Researcher: Which surface of the target does this binder cover?

Modeller: A mostly helical face of a DUF6877 domain-containing protein from Carnobacteriaceae, where hydrophobic side chains mix with polar ones. The 88-residue minibinder lays two helices and nearby loops across it. All structures and outcomes here are computed predictions, and none has been tested experimentally.

Researcher: The target sequence is: MSYEKEIVKALENVPNDIALPVLMDINMRITGWIAGGGNPNDDYIKQQVRYAKNIGQKYGQQKKPLTAGKQSQ

The starting binder is: MSRFKLFVEAFLRHVIKALKEKNGDIDEALDLMISYASQQIARMEKSPNFSDEEINLFRFALEQLQKAKGGSDEEFRAALEAIKKRLQ

Predicted complex (target, then binder):
Amino acid sequence: MSYEKEIVKALENVPNDIALPVLMDINMRITGWIAGGGNPNDDYIKQQVRYAKNIGQKYGQQKKPLTAGKQSQ
Amino acid sequence: MSRFKLFVEAFLRHVIKALKEKNGDIDEALDLMISYASQQIARMEKSPNFSDEEINLFRFALEQLQKAKGGSDEEFRAALEAIKKRLQ
Repeated sequence: MSYEKEIVKALENVPNDIALPVLMDINMRITGWIAGGGNPNDDYIKQQVRYAKNIGQKYGQQKKPLTAGKQSQ
Repeated sequence: MSRFKLFVEAFLRHVIKALKEKNGDIDEALDLMISYASQQIARMEKSPNFSDEEINLFRFALEQLQKAKGGSDEEFRAALEAIKKRLQ
């Protein structure tokens, strides 16, 4: 899956009040990276995907509410 | 760079969704997005690393957001729909 699609998918269940500022931040970072000559396939882009995924895990609607019964870790 | 264009498209879809769902403070949100789009265009125009197609996508969005800010509710919705159609 392409990085842009991974970012969108990671944020698809996040409320807009959170998702939009995150996407603006990521857009600014990727734009600056490319403007400076950065490769769009670089590890820097992968870091943006991880950032989006972390936000999605924290603020998105979870598909497995069973974790509420097993939060020993 | 076609992947960046796709990311911009996804970003703009979220902007449209957020603006359609927002009640009150629409002018403030439009000002923020207009300022943001203007900044991104300026950064991209200064660099040889962006295609005209990528820059023109932001230019089109900026134009429509400016129409939305200065317009009636009908003009606001038409501007957002124009951006949505451009993204297809």

Each trial makes swaps in the binder and is compared with the working design, the best so far. Does M33L+S47D outperform the starting design?

Modeller: No, it is predicted to do far worse. Binder M33 rests against target M24, and loop residue S47 against target A35, but the variant has no reliable binding pose. A charge beside alanine may be unwelcome, though either swap could be responsible.

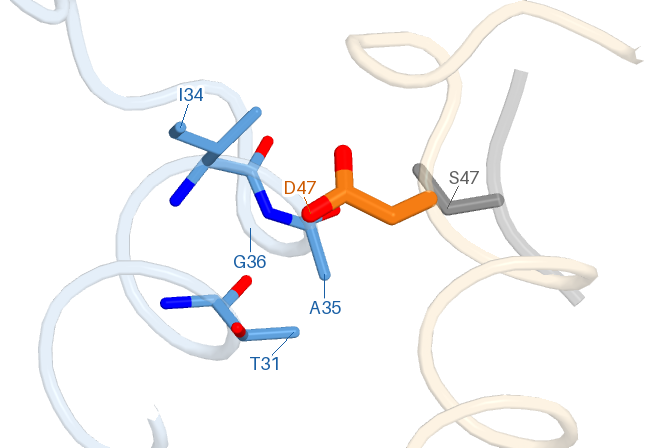
S47D, overlaid on the earlier pose near target T31, I34 and A35, with the old side chain gray, the new one orange and target residues blue. The close-ups each come from a single predicted structure, whose polar contacts are dashed; some don't hold up in repeat predictions, and the text doesn't count them.

Researcher: What is your estimate for F7M: does it strengthen, weaken or preserve binding?

Modeller: It strengthens it, by this estimate, and becomes the working design. In the first helix, methionine keeps the ring's contacts with target E4, I7, I26 and N27 but gives up L23 and I30. Binder F4 also leaves target I30, T31 and I34 and gains a backbone hydrogen bond to E4. A flexible side chain may let this end settle differently.

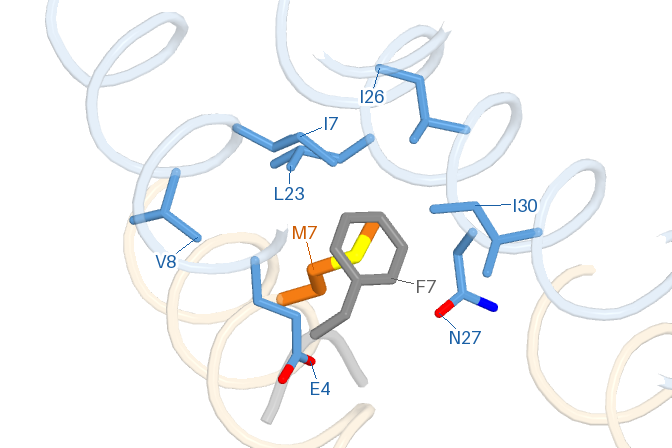
F7M among target E4, I7, L23, I26, N27 and I30.

Researcher: Does binding get worse or better with H14W?

Modeller: Much worse, the prediction says. Histidine, in the first helix, hydrogen-bonds to target N16 and the backbone of L11. Tryptophan touches more of the target, reaching V8 and L23, yet makes neither bond. That suggests polar fit matters more here than bulk.

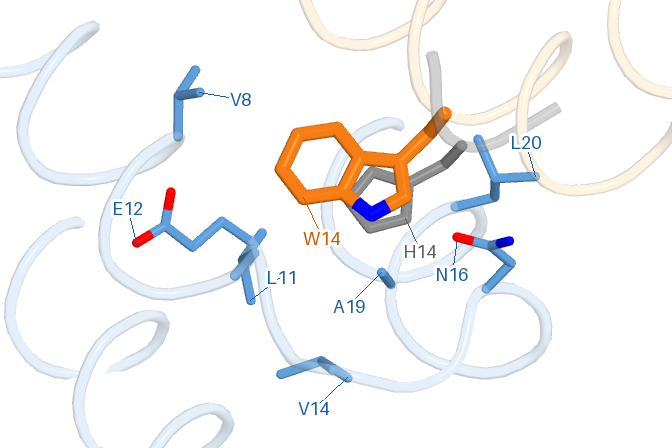
H14W near target V8, L11, E12, N16, A19 and L20.

Researcher: Does Q39R gain or lose affinity?

Modeller: Neither; predicted affinity is about the same, so Q39 stays. Both side chains lie against target M28 from the second helix, and the added charge finds no partner.

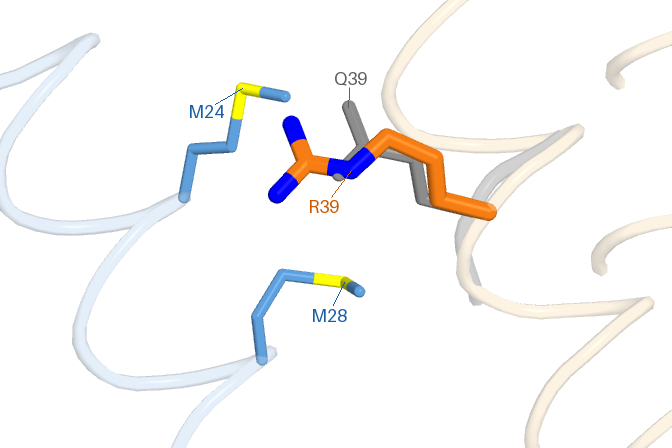
Q39R beside target M24 and M28.

Researcher: How does binding shift, if at all, with Q40S?

Modeller: Sharply downward in the model. Glutamine reaches from the second helix to hydrogen-bond with target N27 and T31 while lying against M28 and T31. Serine only grazes M28 and T31. It is polar too, but apparently too short to make those bonds.

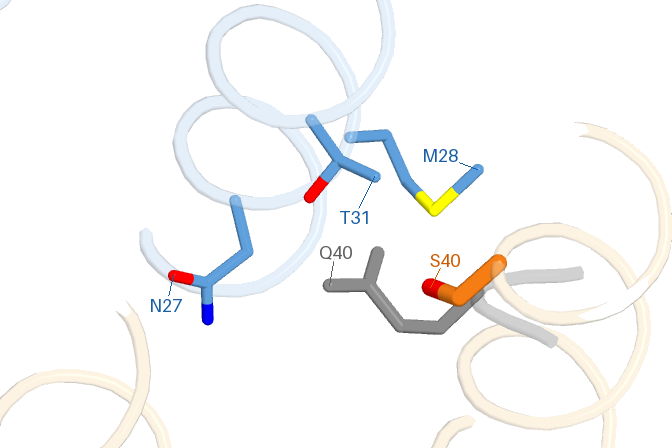
Q40S facing target N27, M28 and T31.

Researcher: How does F4D+L6H+F50P rank against the working design?

Modeller: Far below it, as predicted, with no dependable pose. Binder F4 touches target N27, L6 touches E4 and K5, and F50 covers T31, I34 and A35. The swaps alter hydrophobic side chains at both ends of the interface, so the blame cannot be apportioned.

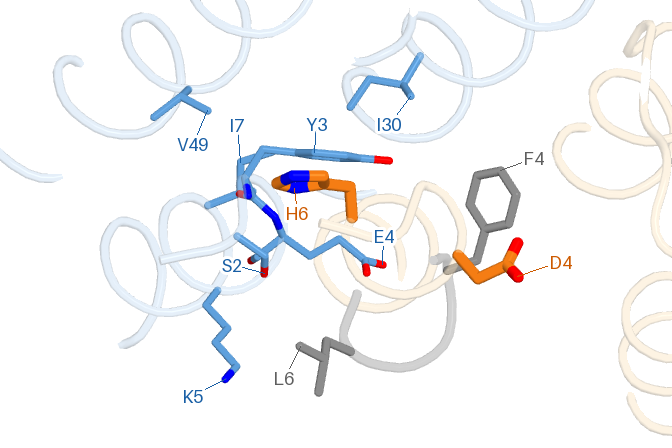
F4D and L6H, overlaid on the earlier pose near target E4, K5, I7 and I30.

Researcher: Is it correct that E21N+F50R outperforms the working design?

Modeller: No, it is expected to fall far short, again without a trustworthy pose. Binder E21 only brushes target N16, whereas F50 covers a largely nonpolar patch. Putting a charge there is the likelier problem, though the swaps are not separated.

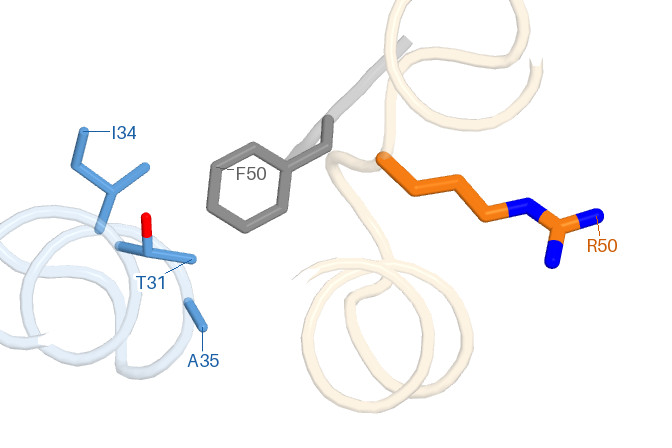
F50R, overlaid on the earlier pose by target T31, I34 and A35.

Researcher: Would you expect R43T to strengthen, weaken or preserve binding?

Modeller: Strengthen it, by this estimate, so T43 is carried forward. Arginine, in the second helix, touches target M28 and T31 and hydrogen-bonds to the M28 backbone. Threonine keeps only the T31 contact. The contacts don't explain the gain, although a short side chain may cost less to hold in place.

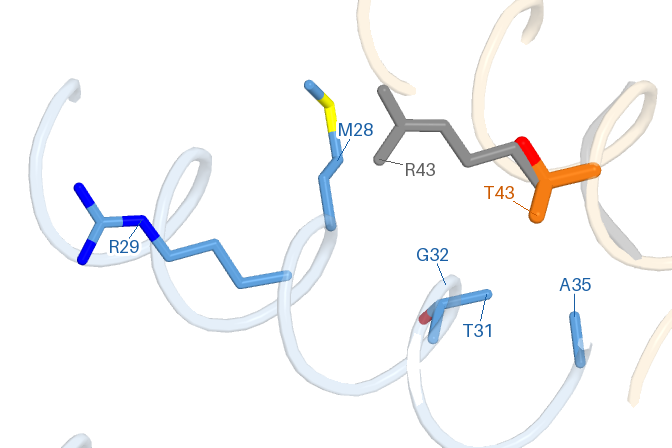
R43T near target M28, T31, G32 and A35.

Researcher: Is binding worse or better with S2N+R13E+L32N?

Modeller: Most likely neither, and the working design stays. Binder position 2 skims target E4 either way. R13E removes a salt bridge to target E12, and L32N removes packing against target M24. Those contacts seem dispensable, at least in this combination.

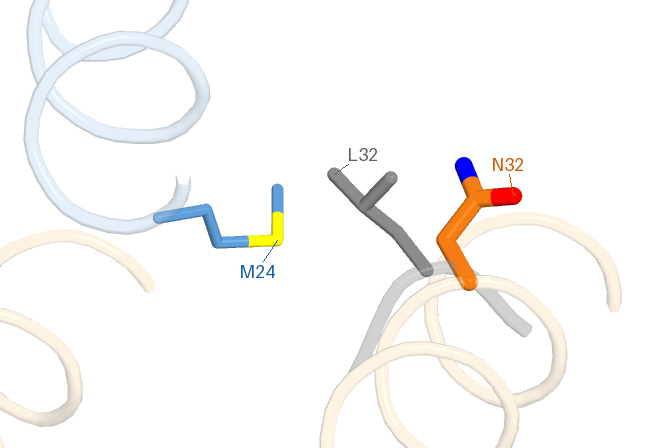
L32N beside target M24.

Researcher: Is affinity gained or lost with K17R+G24A?

Modeller: Gained, in the prediction, and both swaps are kept. In the first helix, lysine leans on target N16, whereas arginine hydrogen-bonds to the backbone of target E12. Binder loop position 24 has no lasting target contact before or after. The new bond is a plausible cause, but alanine could also help by restraining the loop.

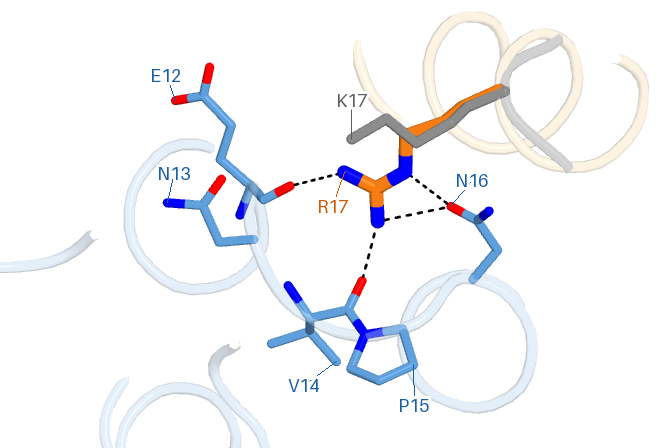
K17R beside target residues E12 through N16.

Researcher: Which way, if any, does L6Y+M7F+Q40Y move binding?

Modeller: Steeply downward, as modelled. Binder Y6 adds a hydrogen bond to target K5, and F7 trades target L23 for I30. Binder Y40 bonds to the target M24 backbone instead of N27 and T31, while binder Y36 also loses its hold on N27. Given the serine result, I suspect position 40, without being able to isolate it.

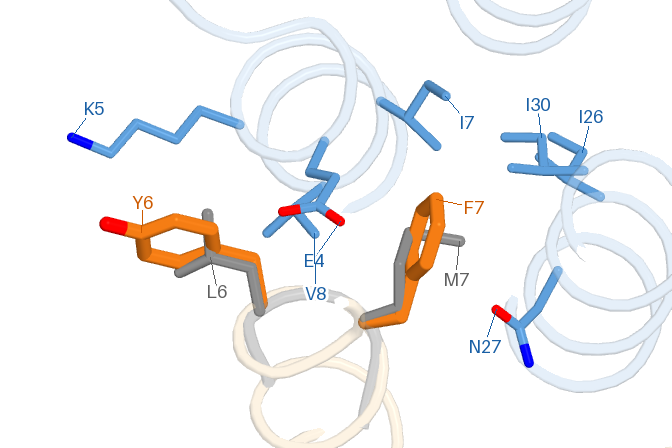
M7F and L6Y near target E4, K5, I7, I26, N27 and I30.

Researcher: Where does H14Y+S47G rank?

Modeller: Far below the working design, by prediction. Tyrosine bonds to the target E12 backbone but loses histidine's bonds to L11 and N16. Glycine gives up serine's packing and backbone hydrogen bond at target A35. Either loss could matter, and the first echoes the tryptophan result.

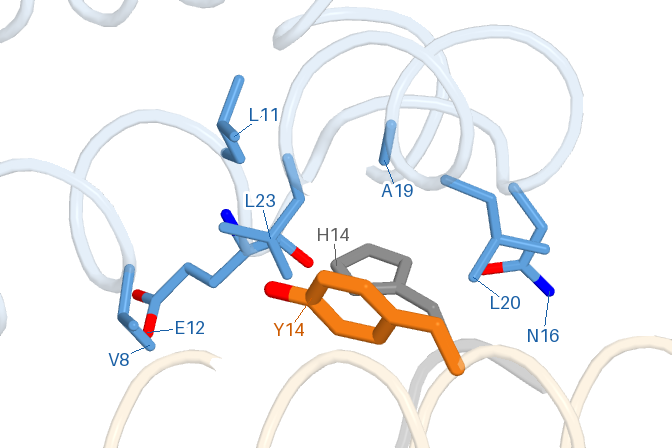
H14Y near target L11, E12, N16, A19, L20 and L23.

Researcher: Does L6P outperform the working design?

Modeller: No, it is predicted to underperform, so L6 stays. Proline still touches target E4 and K5, but binder F4 loses its backbone bond to E4, and binder M7 slips off target L23. Proline restricts the backbone and may reposition the start of the first helix in this setting.

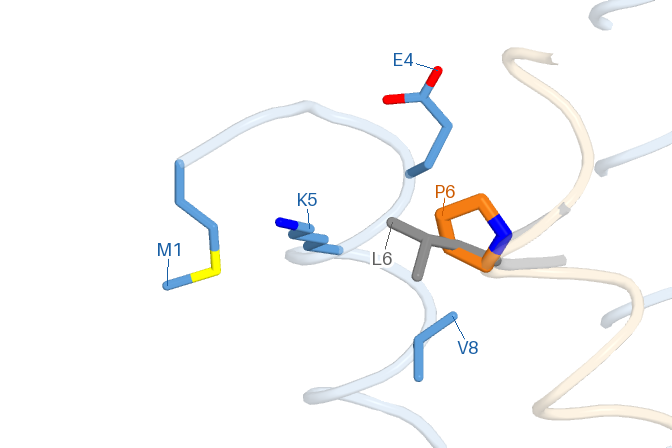
L6P near target E4, K5 and V8.

Researcher: What is your best estimate for R3M?

Modeller: It weakens binding, by this estimate, and is dropped. Either side chain at this loop position rests on target I34. Elsewhere, binder F4 gains contact with target N27, but F4 and M7 lose their links to target E4, and binder E21 its bond to target N16. The cost may therefore be indirect.

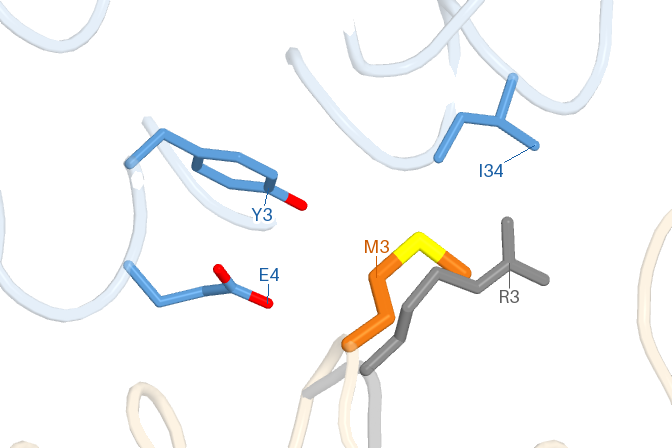
R3M near target Y3, E4 and I34.

Researcher: Does F50I make binding worse or better?

Modeller: Much worse, most likely. Isoleucine keeps target I34 and A35 but no longer reaches T31, and binder Q40 loses its bond to target N27. Being hydrophobic is apparently not enough here; the broad ring seems to suit the patch.

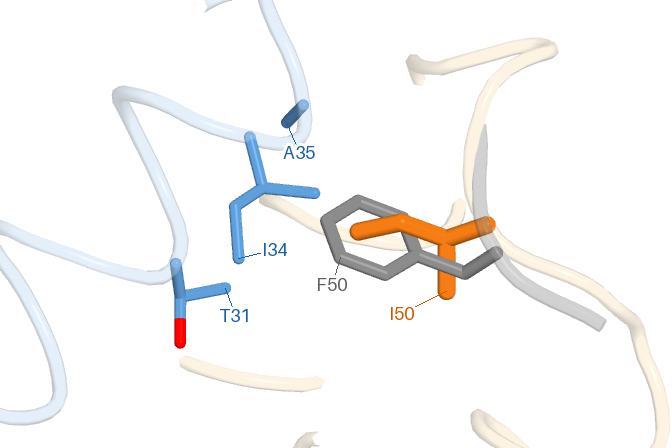
F50I against target T31, I34 and A35.

Researcher: Does Q40A gain or lose affinity?

Modeller: It loses a great deal of predicted affinity. Alanine cannot make glutamine's bonds to target N27 and T31 and hardly reaches M28 or T31. Binder M44 picks up contact with T31, evidently without compensating. As with serine, the position seems to need both reach and a polar tip.

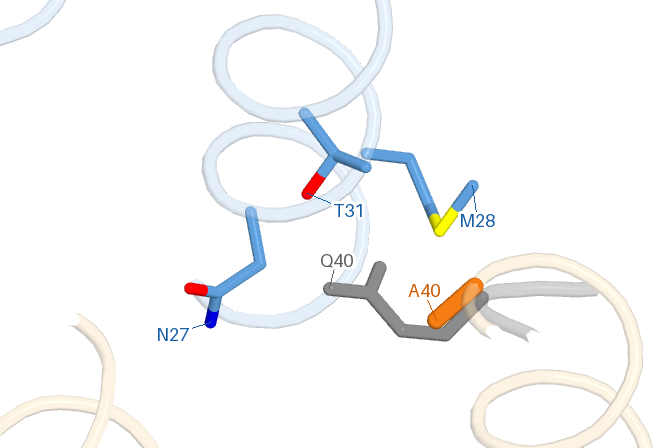
Q40A facing target N27, M28 and T31.

Researcher: How does binding shift with M7F+F11I?

Modeller: Upward in the model, and both swaps are kept. Binder F7 touches the same target residues as methionine, and I11 keeps the old ring's contacts with target L20, L23 and M24. Binder M33 gains contact with target M24, and M44 with T31. Since methionine wins at position 7 alongside F11, the preference may depend on that neighbour, with a smaller I11 leaving room for a ring. Neither swap is isolated here.

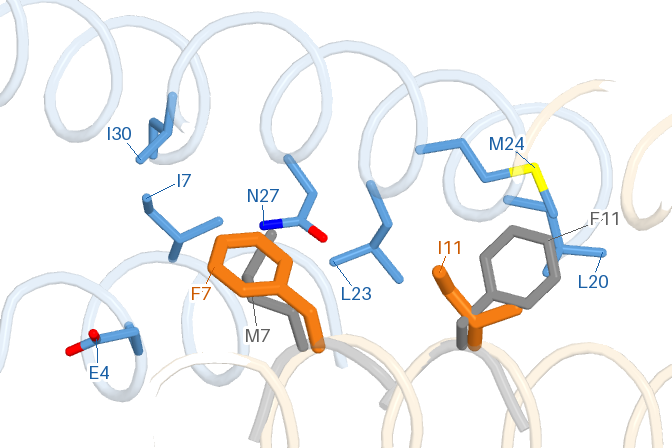
M7F and F11I near target E4, I7, L20, L23, M24 and N27.

Researcher: How should L6P+A29L+Q39T be ranked?

Modeller: Above the working design, as predicted, so all three are kept. Binder P6 still touches target E4 and K5, T39 still lies against target M28, and L29 newly brushes target L20. Binder F7 loses target L23, and M33 loses M24. These contacts don't explain the gain. Proline alone does worse in the earlier background, so its companions may outweigh it, or the changed neighbours may accommodate it.

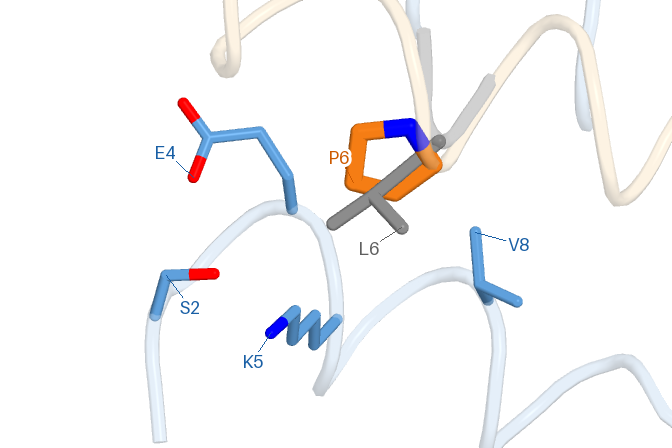
L6P near target S2, E4, K5 and V8.

Researcher: Which design is best overall?

Modeller: That last one, predicted to bind far better than the start, with a confidently modelled interface. It carries L6P+F11I+K17R+G24A+A29L+Q39T+R43T, with phenylalanine back at position 7.

Its sequence is: MSRFKPFVEAILRHVIRALKEKNADIDELLDLMISYASTQIATMEKSPNFSDEEINLFRFALEQLQKAKGGSDEEFRAALEAIKKRLQ

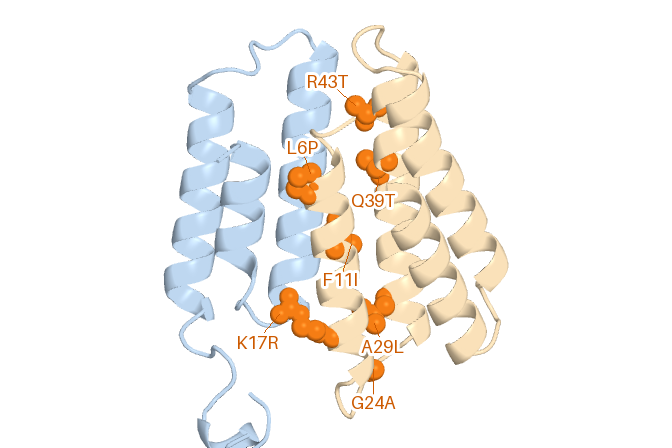
The final complex, with the target pale blue, the binder pale orange and side chains that differ from the start as orange spheres.

Researcher: What does this target want from a binder?

Modeller: The predictions favor keeping three binder residues above all: H14, bonding to target N16 and the L11 backbone; Q40, reaching target N27 and T31; and F50, covering target T31, I34 and A35. Between them, they favor hydrophobic side chains at binder positions 7 and 11, against the target's I7, L20, L23, M24 and I26, probably best chosen as a pair.

They also prefer threonine to arginine at binder position 43, arginine to methionine at 3 and, less certainly, arginine at 17 and serine at 47. Position 39 looks tolerant, while proline at 6 succeeds only in combination. They argue against larger rings at 14, short side chains at 40, and replacing the ring at 50, even with another hydrophobic residue.